Mutating an antibody Fv against a helix-hairpin-helix protein

A glutamate set between two glycines, where a loop turned into a helix, was the most distinctive residue of this site. It belonged to a helix-hairpin-helix domain-containing protein from Gammaproteobacteria, whose sequence here may be just one domain. The binder was an antibody Fv. Every structure and binding effect described below came from computation, and none was measured.

Target sequence: MKNLLKSLTLAISVLMASFSWASANEVNINTADAVTIAEVLTGVGEAKAKAIIAYRDEHGDFTSIEQLLEVKGIGEGTLNKNEGKIVVK

Starting Fv: VH: EVQLLESGGGLVQPGGSLRLSCAASGFPVEDLEMNWVRQAPGKGLEWVSSIDWDDGETYYADSVKGRFTISRDNSKNTLYLQMNSLRAEDTAVYYCAGLRDDINEHVWGQGTTVTVSS VL: DIQMTQSPSSLSASVGDRVTITCRSSQRNWIFLNWYQQKPGKAPKLLIFVASRLQSGVPSRFRGSGSETDFTLTISGLQPEDSATYYCQQIKVGSWTFGGGTKVEIK

Structure prediction before any mutation:
């Protein structure tokens, strides 16, 4: 009984520690869906993520990070907050 | 059109305190990335502090950290810089600058002068 | 800390000249670099953002280029009203850095 409780407490502590890692997520802006974009990119919610997808569907794949400035609601500060998170392939 | 107007500059003794204001018009201050930038006489531009539009996170240059506090009062549409423990090297024109991120609009005020002298 | 080395510190040129101002960052910065023009007694005015994008209302004789650590502002066909001090600015979240400035004078 005591060993099981200690094991469970340690397992919970390890899970909590693992859950608190500093995240440095990347997203491929040309292949990701709106849910993934909104989850990964700071300051990009569902509406902005859908705007990114709509731009991509209309104009083709992005060729550079700064091209995201053409998307409604995406500005310089939003891109700056996401430096290192955006892959353009 | 976003407009910014600084006020509250003046003459203060070393060790003193002063609060600068930046009144915003034409757009909510809480939806702008707001910054204080200063320029000492005959010198270049130096960033002082920022408050983010998204989560209100605040940032400070090392030269002012622990002495200056940036804040905003959304009901007055006004940004503040509380300056404590002032030093001679804090003498400058202080500008507030705003970024409206959704359209990349950059706005600067005309500045307010702070002189720290005995 | 980010260091921004701007050169030259001053230059003198004639109307119609091409002038080049350089800015080097001590840390990699992809595209988040701005250029400002400041005239005496006035607030800085944004010319170029995101390294190469021209701000609305800025004449096309101003051009920004570069990436990562090395950035350039070029003025092609210098005009009398371009007499000013120019600053580069690197933007990172929670850390803004200005270059030391370049004073441009008309001969």
């Amino acid at each position: 009984m005591k060993n099981l409780l200690k094991s469970l407490t340690l397992a919970i502590s390890v899970l909590m520690a693992s859950f608190s890692w500093a995240s440095a997520n990347e997203v491929n802006i040309n292949t990701a869906d709106a849910v993934t974009i909104a989850e990964v990119l700071t300051g990009v919610g569902e509406a902005k993520a859908k705007a990114i997808i709509a731009y991509r569907d209309e104009h083709g794949d992005f060729t550079s990070i700064e091209q995201l400035l053409e998307v409604k609601g995406i500005g310089e500060g939003t891109l700056n907050k996401n430096e290192g998170k955006i892959v353009v392939k | 059109e976003v407009q910014l107007l600084e006020s509250g500059g003046g003459l203060v003794q070393p060790g003193g305190s002063l609060r600068l204001s930046c009144a915003a018009s034409g757009f909510p201050v809480e939806d702008l990335e707001m910054n204080w930038v200063r320029q000492a006489p005959g010198k270049g531009l130096e960033w002082v502090s920022s408050i983010d539009w998204d989560d209100g996170e605040t940032y400070y240059a090392d030269s002012v950290k622990g002495r200056f506090t940036i804040s905003r009062d959304n009901s007055k549409n006004t940004l503040y810089l509380q300056m404590n423990s002032l030093r001679a090297e804090d003498t400058a024109v202080y500008y507030c600058a705003g970024l409206r991120d959704d359209i990349n609009e950059h706005v600067w005020g005309q500045g307010t002068t702070v002189t720290v002298s005995s | 800390d980010i260091q921004m080395t701007q050169s030259p510190s001053s230059l003198s040129a004639s109307v119609g000249d091409r002038v080049t101002i350089t800015c080097r960052s001590s840390q990699r910065n992809w595209i988040f670099l701005n250029w400002y023009q400041q005239k005496p007694g006035k607030a800085p005015k944004l010319l170029i953002f995101v390294a190469s994008r021209l701000q609305s209302g800025v004449p096309s004789r101003f051009r920004g280029s570069g990436s990562e650590t090395d950035f350039t502002l070029t003025i092609s066909g210098l005009q009398p009203e371009d007499s000013a001090t120019y600053y580069c600015q690197q933007i990172k979240v929670g850390s803004w850095t200005f270059g030391g400035g370049t004073k441009v004078e008309i001969k």

Numbering runs sequentially along each chain and follows no antibody scheme. Binder residues carry VH or VL, and unprefixed residues, such as that glutamate, E76, are the target's. Each step was made on the best design so far, called the parent.

The first step was VH D102E in CDR-H3, where the aspartate only grazed G73. The variant's complex with the target was predicted to be about as tight as the parent's, and the parent stayed. The longer glutamate formed a salt bridge with K48 and packed on G73, but VH D101 lost its hydrogen bond to the G75 backbone. The gain and loss may have cancelled.

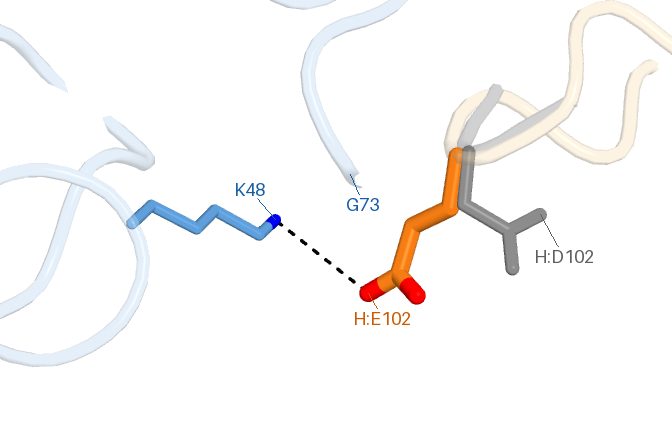
VH D102E near K48 and G73, with the old side chain gray, the new one orange and target residues blue. Each close-up shows one of several predicted models, with close polar atoms joined by dashes; only those that persist from model to model count as bonds in the text.

VL K92N replaced a CDR-L3 lysine that formed a salt bridge with E83. Built from the parent, this variant was predicted to be by far the weaker binder and was dropped. It could not be placed reliably on the target. Giving up both the charge and the long aliphatic stalk may have left little to hold against E83.

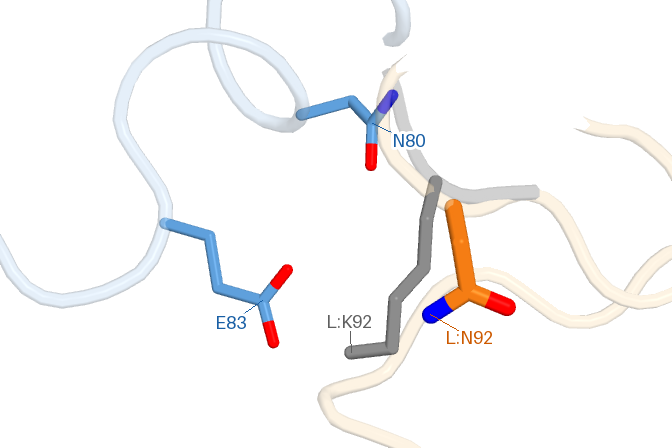
VL K92N with N80 and E83.

VL W96R changed a CDR-L3 tryptophan that had no consistent contact with the target. It seemed to enhance predicted affinity, and the variant became the parent. The arginine had no consistent contact either, although VH L99 and VL F49 now packed on E76, and VH D54 on K81. The effect was presumably indirect, and the contacts did not explain it.

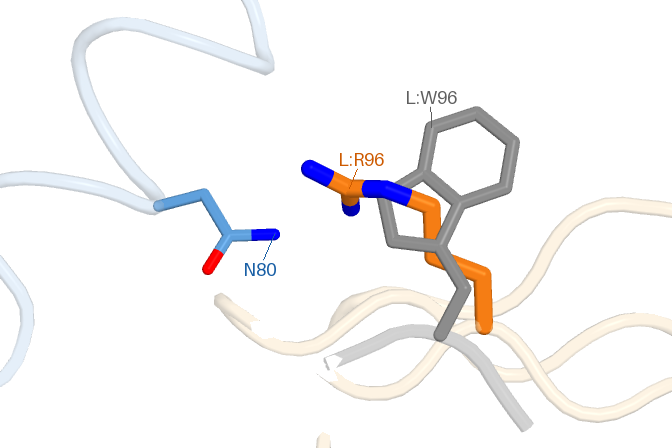
VL W96R beside N80.

The next step combined VH W53D, VH D102F, VL F49I and VL I91E. The CDR-H2 tryptophan had packed on G77, T78 and K81, and the aspartate had brushed G73 and I74. The framework phenylalanine had rested on E76, and the isoleucine's backbone had hydrogen bonded to N80. The complex was predicted to be far less tight than the parent's, and the set was discarded. No dependable pose emerged. Lost aromatic packing or added acid near E76 could have been responsible, but no mutation was isolated.

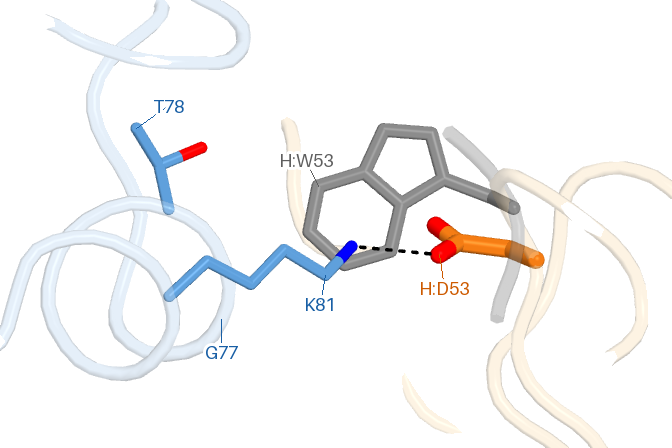
VH W53D with G77, T78 and K81.

VH D54N and VH D55K came with VL R53I and VL K92Y. Of the CDR-H2 aspartates, the first had packed on K81 and the second formed a salt bridge with it. The CDR-L2 arginine had bonded to the E66 backbone, packed on L69 and paired with E70, while the lysine paired with E83. This variant was the weaker binder in the prediction and was not kept. VH K55 found no stable contact, and the other new residues only skimmed the surface. Losing the charge pairs together was a plausible cause.

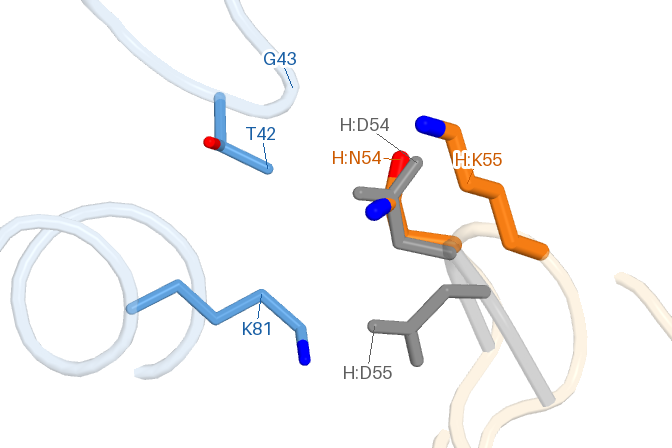
VH D54N and VH D55K near T42, G43 and K81.

VL I91K altered a CDR-L3 residue whose backbone hydrogen bonded to N80. It seemed to leave predicted affinity intact, so the parent stood. The lysine kept that bond, packed on N80 and formed a salt bridge with E76. VL N34 and VL V50 also gained contact with E76, while VH L99 lost it. The cost of stripping water from the charges may have offset the new pairing.

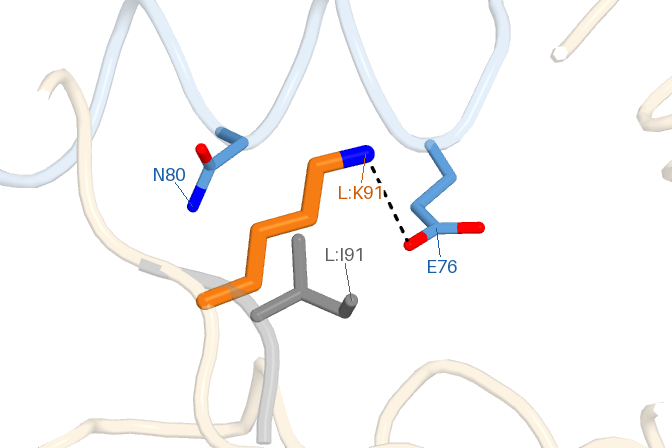
VL I91K with E76 and N80.

VL F32V shrank a CDR-L1 residue that packed on L79 and N80. The modelled complex was tighter than the parent's, and the mutation was carried forward. Valine packed on N80 alone, but VH D101 gained a backbone-to-backbone hydrogen bond with G75, and VH N104 gained bonding and packing with E76. VL F49 lost its E76 contact and VL I91 its bond to N80. Removing the ring may have let CDR-H3 settle more closely.

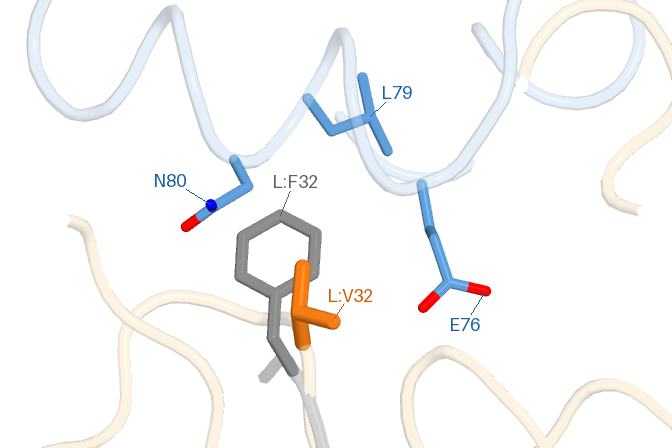
VL F32V with E76, L79 and N80.

VL I31W and VL R96N were tried together. The CDR-L1 isoleucine had packed on I65 and L79, and the arginine lightly touched N80. The variant was computed to be much the weaker binder and was set aside. Tryptophan covered the same residues and asparagine made no lasting contact, while VL W30 lost a hydrogen bond to the L79 backbone and VL K92 its bridge to E83. The large ring may have displaced its neighbors, though losing the arginine could also have mattered.

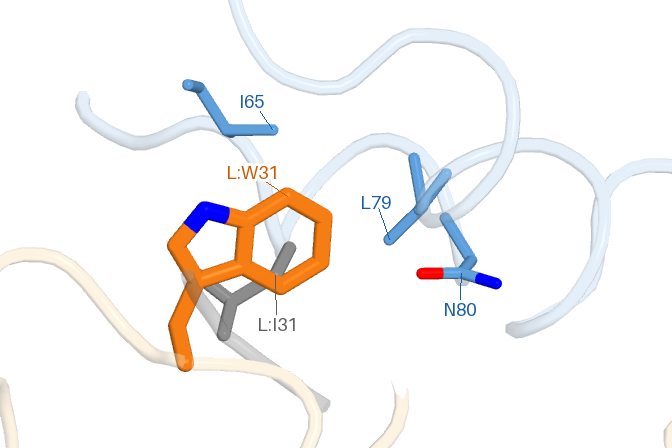
VL I31W with I65, L79 and N80.

Next came VH D52N, VH D102S, VH N104R and VL K92F. In the parent, these positions had respectively paired with K81, packed on G73, hydrogen bonded to the backbone and side chain of E76, and paired with E83. The set seemed to diminish predicted affinity sharply and was rejected. The model gave no trustworthy pose. Removing salt bridges from both chains may have contributed, but the mutations could not be separated.

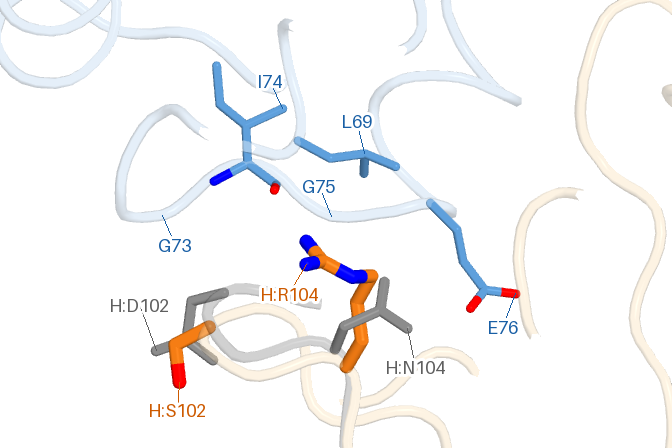
VH N104R and VH D102S laid onto the earlier design's pose, near L69 and G73 to E76.

VH D101G and VH N104E both fell in CDR-H3. The aspartate had hydrogen bonded to the backbone from G75 through T78 and to the T78 side chain, and the asparagine had held E76. The complex was expected to be much less tight than the parent's, and the parent remained. Glycine bonded to G75 and T78 only through its backbone, and the glutamate put its charge close to that of E76. Neighboring contacts shifted too. A carboxylate suits the exposed backbone amides at the start of a helix, so both its loss and the repulsion were likely costs.

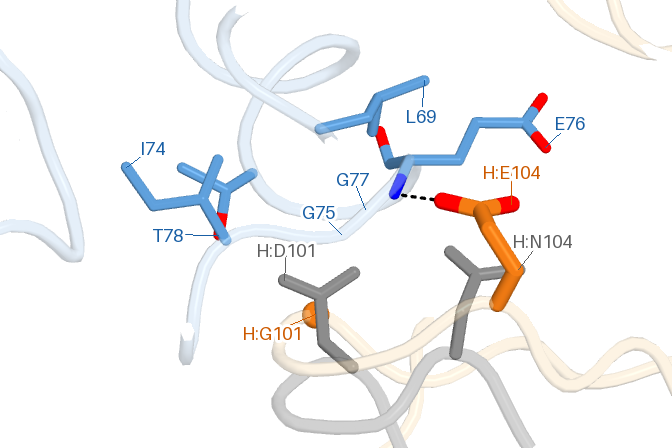
VH D101G and VH N104E with L69 and I74 to T78.

VH N104R was then paired with VL I91F. The asparagine had bonded to and packed on E76, and the isoleucine had packed on N80. The resulting variant was predicted to be the far weaker binder and was dropped. Arginine bonded to the backbones of L69 and I74 and packed on G75, without pairing with E76. Phenylalanine still packed on N80, but VH D101 and VL W30 each lost a backbone bond. Either larger side chain may have crowded the interface.

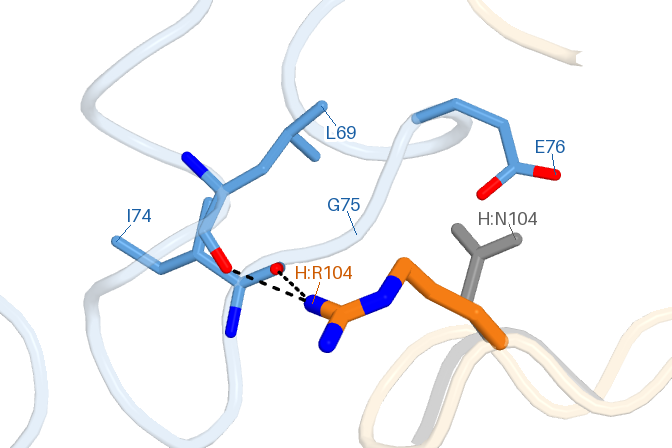
VH N104R with L69, I74, G75 and E76.

VL R53Y and VL K92R replaced an arginine that packed on L69 and paired with E70, and the lysine that paired with E83. Together they seemed to enhance predicted affinity, and both entered the parent. Tyrosine packed on E66 and L69 and hydrogen bonded to E70 and the E66 backbone. The new arginine kept the E83 bridge, while VL I31 slipped off L79. A ring with a polar tip plausibly suited this partly hydrophobic, partly acidic helix face, though neither mutation was tested alone.

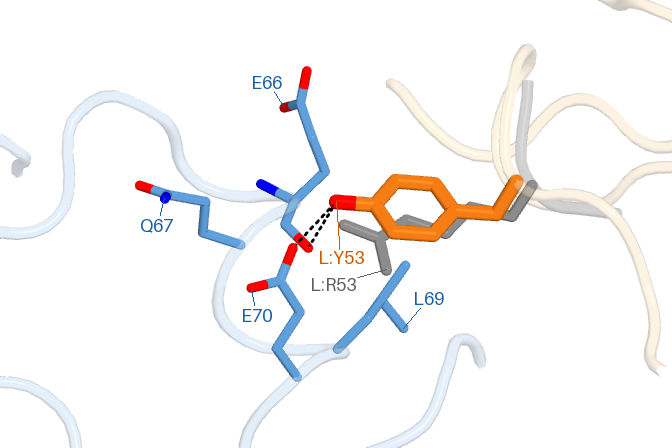
VL R53Y with E66, Q67, L69 and E70.

VH D54L and VH N104H were combined with VL I91K and VL V93L. The aspartate had packed and paired with K81, and the asparagine had bonded to E76. The isoleucine had just reached E76 and N80, and the valine N80 and K81. The complex was predicted to be tighter than the parent's, and the whole set was adopted. VH L54 packed on T42, G43 and K81, and VL L93 packed on K81 and E83, with a backbone bond to E83. VL K91 paired with E76, VH H104 made only glancing contacts, and VH Y59 gained a hydrogen bond to K81. Broader packing around K81 may have helped, but the credit belonged to the group.

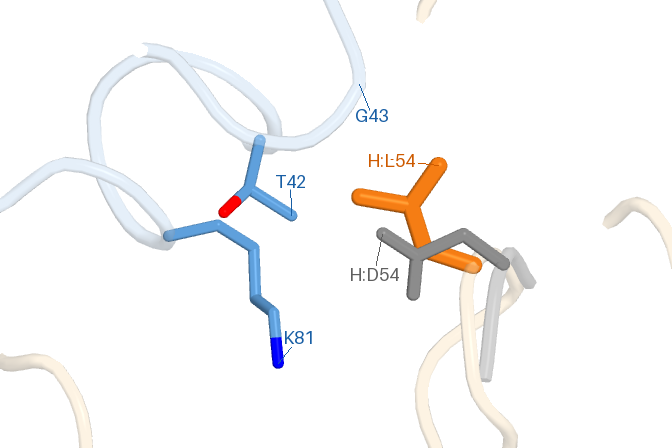
VH D54L with T42, G43 and K81.

VL R92L removed an arginine that paired with and packed on E83, and whose backbone bonded to N80. The variant was predicted to be neither stronger nor weaker, and the arginine stayed. Leucine kept the E83 packing, although VL I31 lost contact with I65 and L79. Set beside the earlier asparagine, this suggested that aliphatic packing could substitute for charge here, at least in this parent.

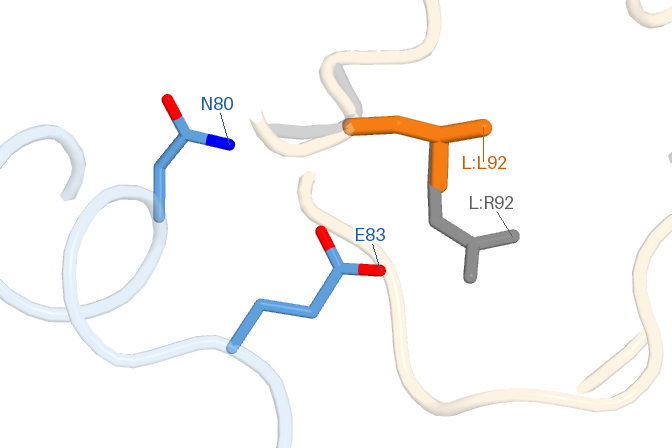
VL R92L with N80 and E83.

VH D101L replaced the aspartate that bonded along G75 to T78 and packed on both glycines. It seemed to diminish predicted affinity greatly and was not retained. No reliable pose was found. A leucine side chain cannot accept hydrogen bonds, so it probably left the first turn of the helix without a partner.

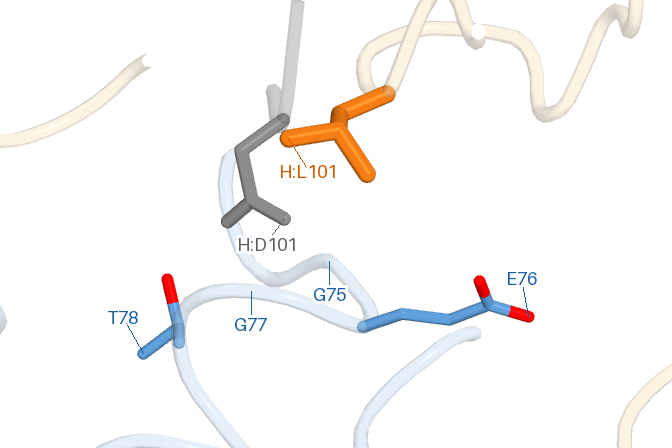
VH D101L with G75, E76, G77 and T78.

VH D55F and VH E57D changed CDR-H2, where the aspartate formed a salt bridge with K81 and the glutamate only grazed it. The computed complex was about as tight as the parent's, which was kept. Phenylalanine brushed T42, and VH D57 took over the bridge. K81 apparently could accept an acidic partner from either position.

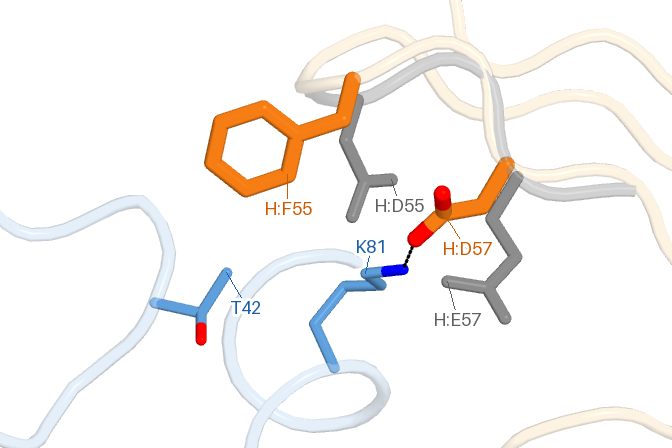
VH D55F and VH E57D with T42 and K81.

VH D101Y put an aromatic ring in place of the aspartate that bonded along G75 to T78. This variant was predicted to be the weaker binder by a wide margin and was discarded. Its position on the target could not be settled. A hydroxyl on a bulky ring probably could not reproduce the fit of a compact carboxylate.

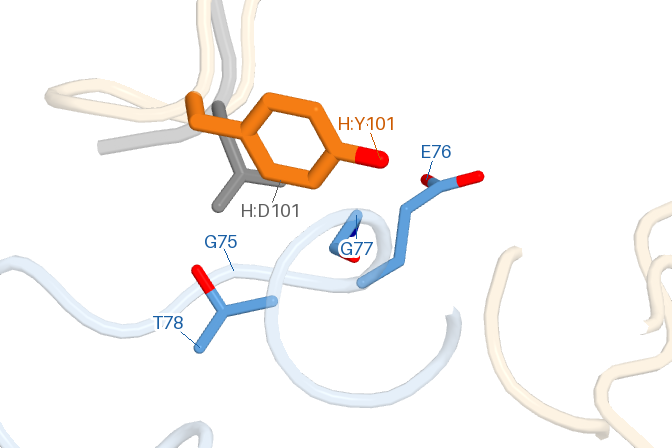
VH D101Y laid onto the earlier design's pose, with G75, E76, G77 and T78.

VH H104N restored the starting residue in place of a histidine that lightly touched L69, I74 and G75. It seemed to leave predicted affinity intact, and the histidine stayed. Asparagine regained its hydrogen bonds and packing with E76, while VL V50 gained contact with E66 and VL W30 lost L79. Those bonds may have added little with VL K91 already engaging E76.

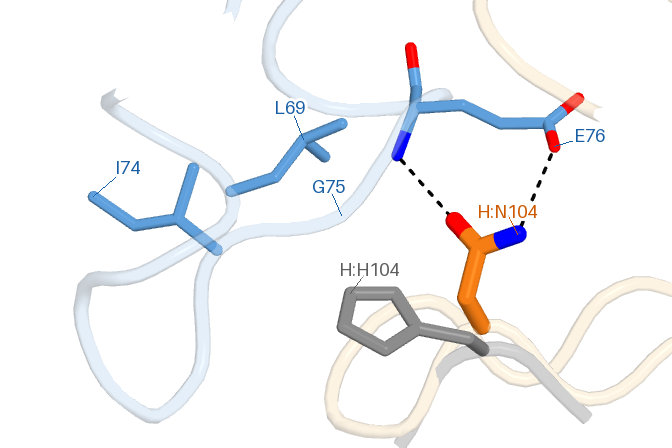
VH H104N with L69, I74, G75 and E76.

The best design carried VH D54L and VH N104H, with VL F32V, VL R53Y, VL I91K, VL K92R, VL V93L and VL W96R. It was predicted to bind far better than the start, with a confidently modelled interface.

Final Fv: VH: EVQLLESGGGLVQPGGSLRLSCAASGFPVEDLEMNWVRQAPGKGLEWVSSIDWLDGETYYADSVKGRFTISRDNSKNTLYLQMNSLRAEDTAVYYCAGLRDDIHEHVWGQGTTVTVSS VL: DIQMTQSPSSLSASVGDRVTITCRSSQRNWIVLNWYQQKPGKAPKLLIFVASYLQSGVPSRFRGSGSETDFTLTISGLQPEDSATYYCQQKRLGSRTFGGGTKVEIK

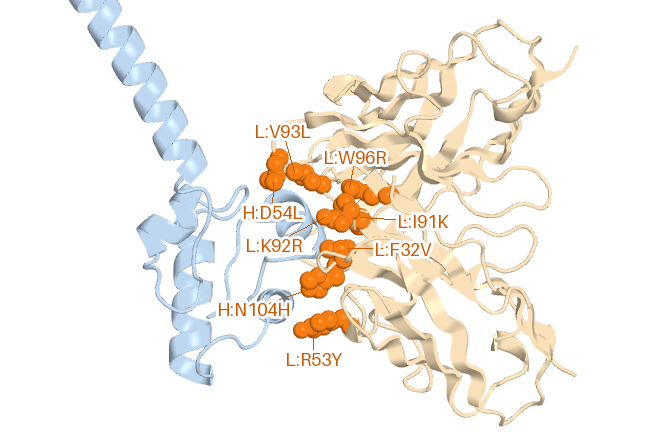
The whole final complex, with the target pale blue, the binder pale orange and side chains that differ from the start as orange spheres.

The predictions most clearly favored aspartate at VH 101, against the backbone from G75 to T78. They favored acidic partners for K81, at VH 52 and at either VH 55 or VH 57, alongside packing from VH W53, VH L54 and VL L93. E76 sat among hydrogen bond donors, with VL N34, VH H106 and VL K91 in the final design, though the lysine alone brought no predicted gain. The patch of I65, L69 and L79 took hydrophobic residues from CDR-L1 and CDR-L2, with VL Y53 also bonding to E70. Valine was favored over phenylalanine at VL 32, and arginine over tryptophan at VL 96. Facing E83, VL 92 accepted lysine, arginine or leucine.

The clearest things to avoid were leucine or tyrosine at VH 101 and asparagine at VL 92. With less certainty, since these came in combinations, the predictions also disfavored extra acid near E76, arginine at VH 104, tryptophan at VL 31 and removing several salt bridges at once.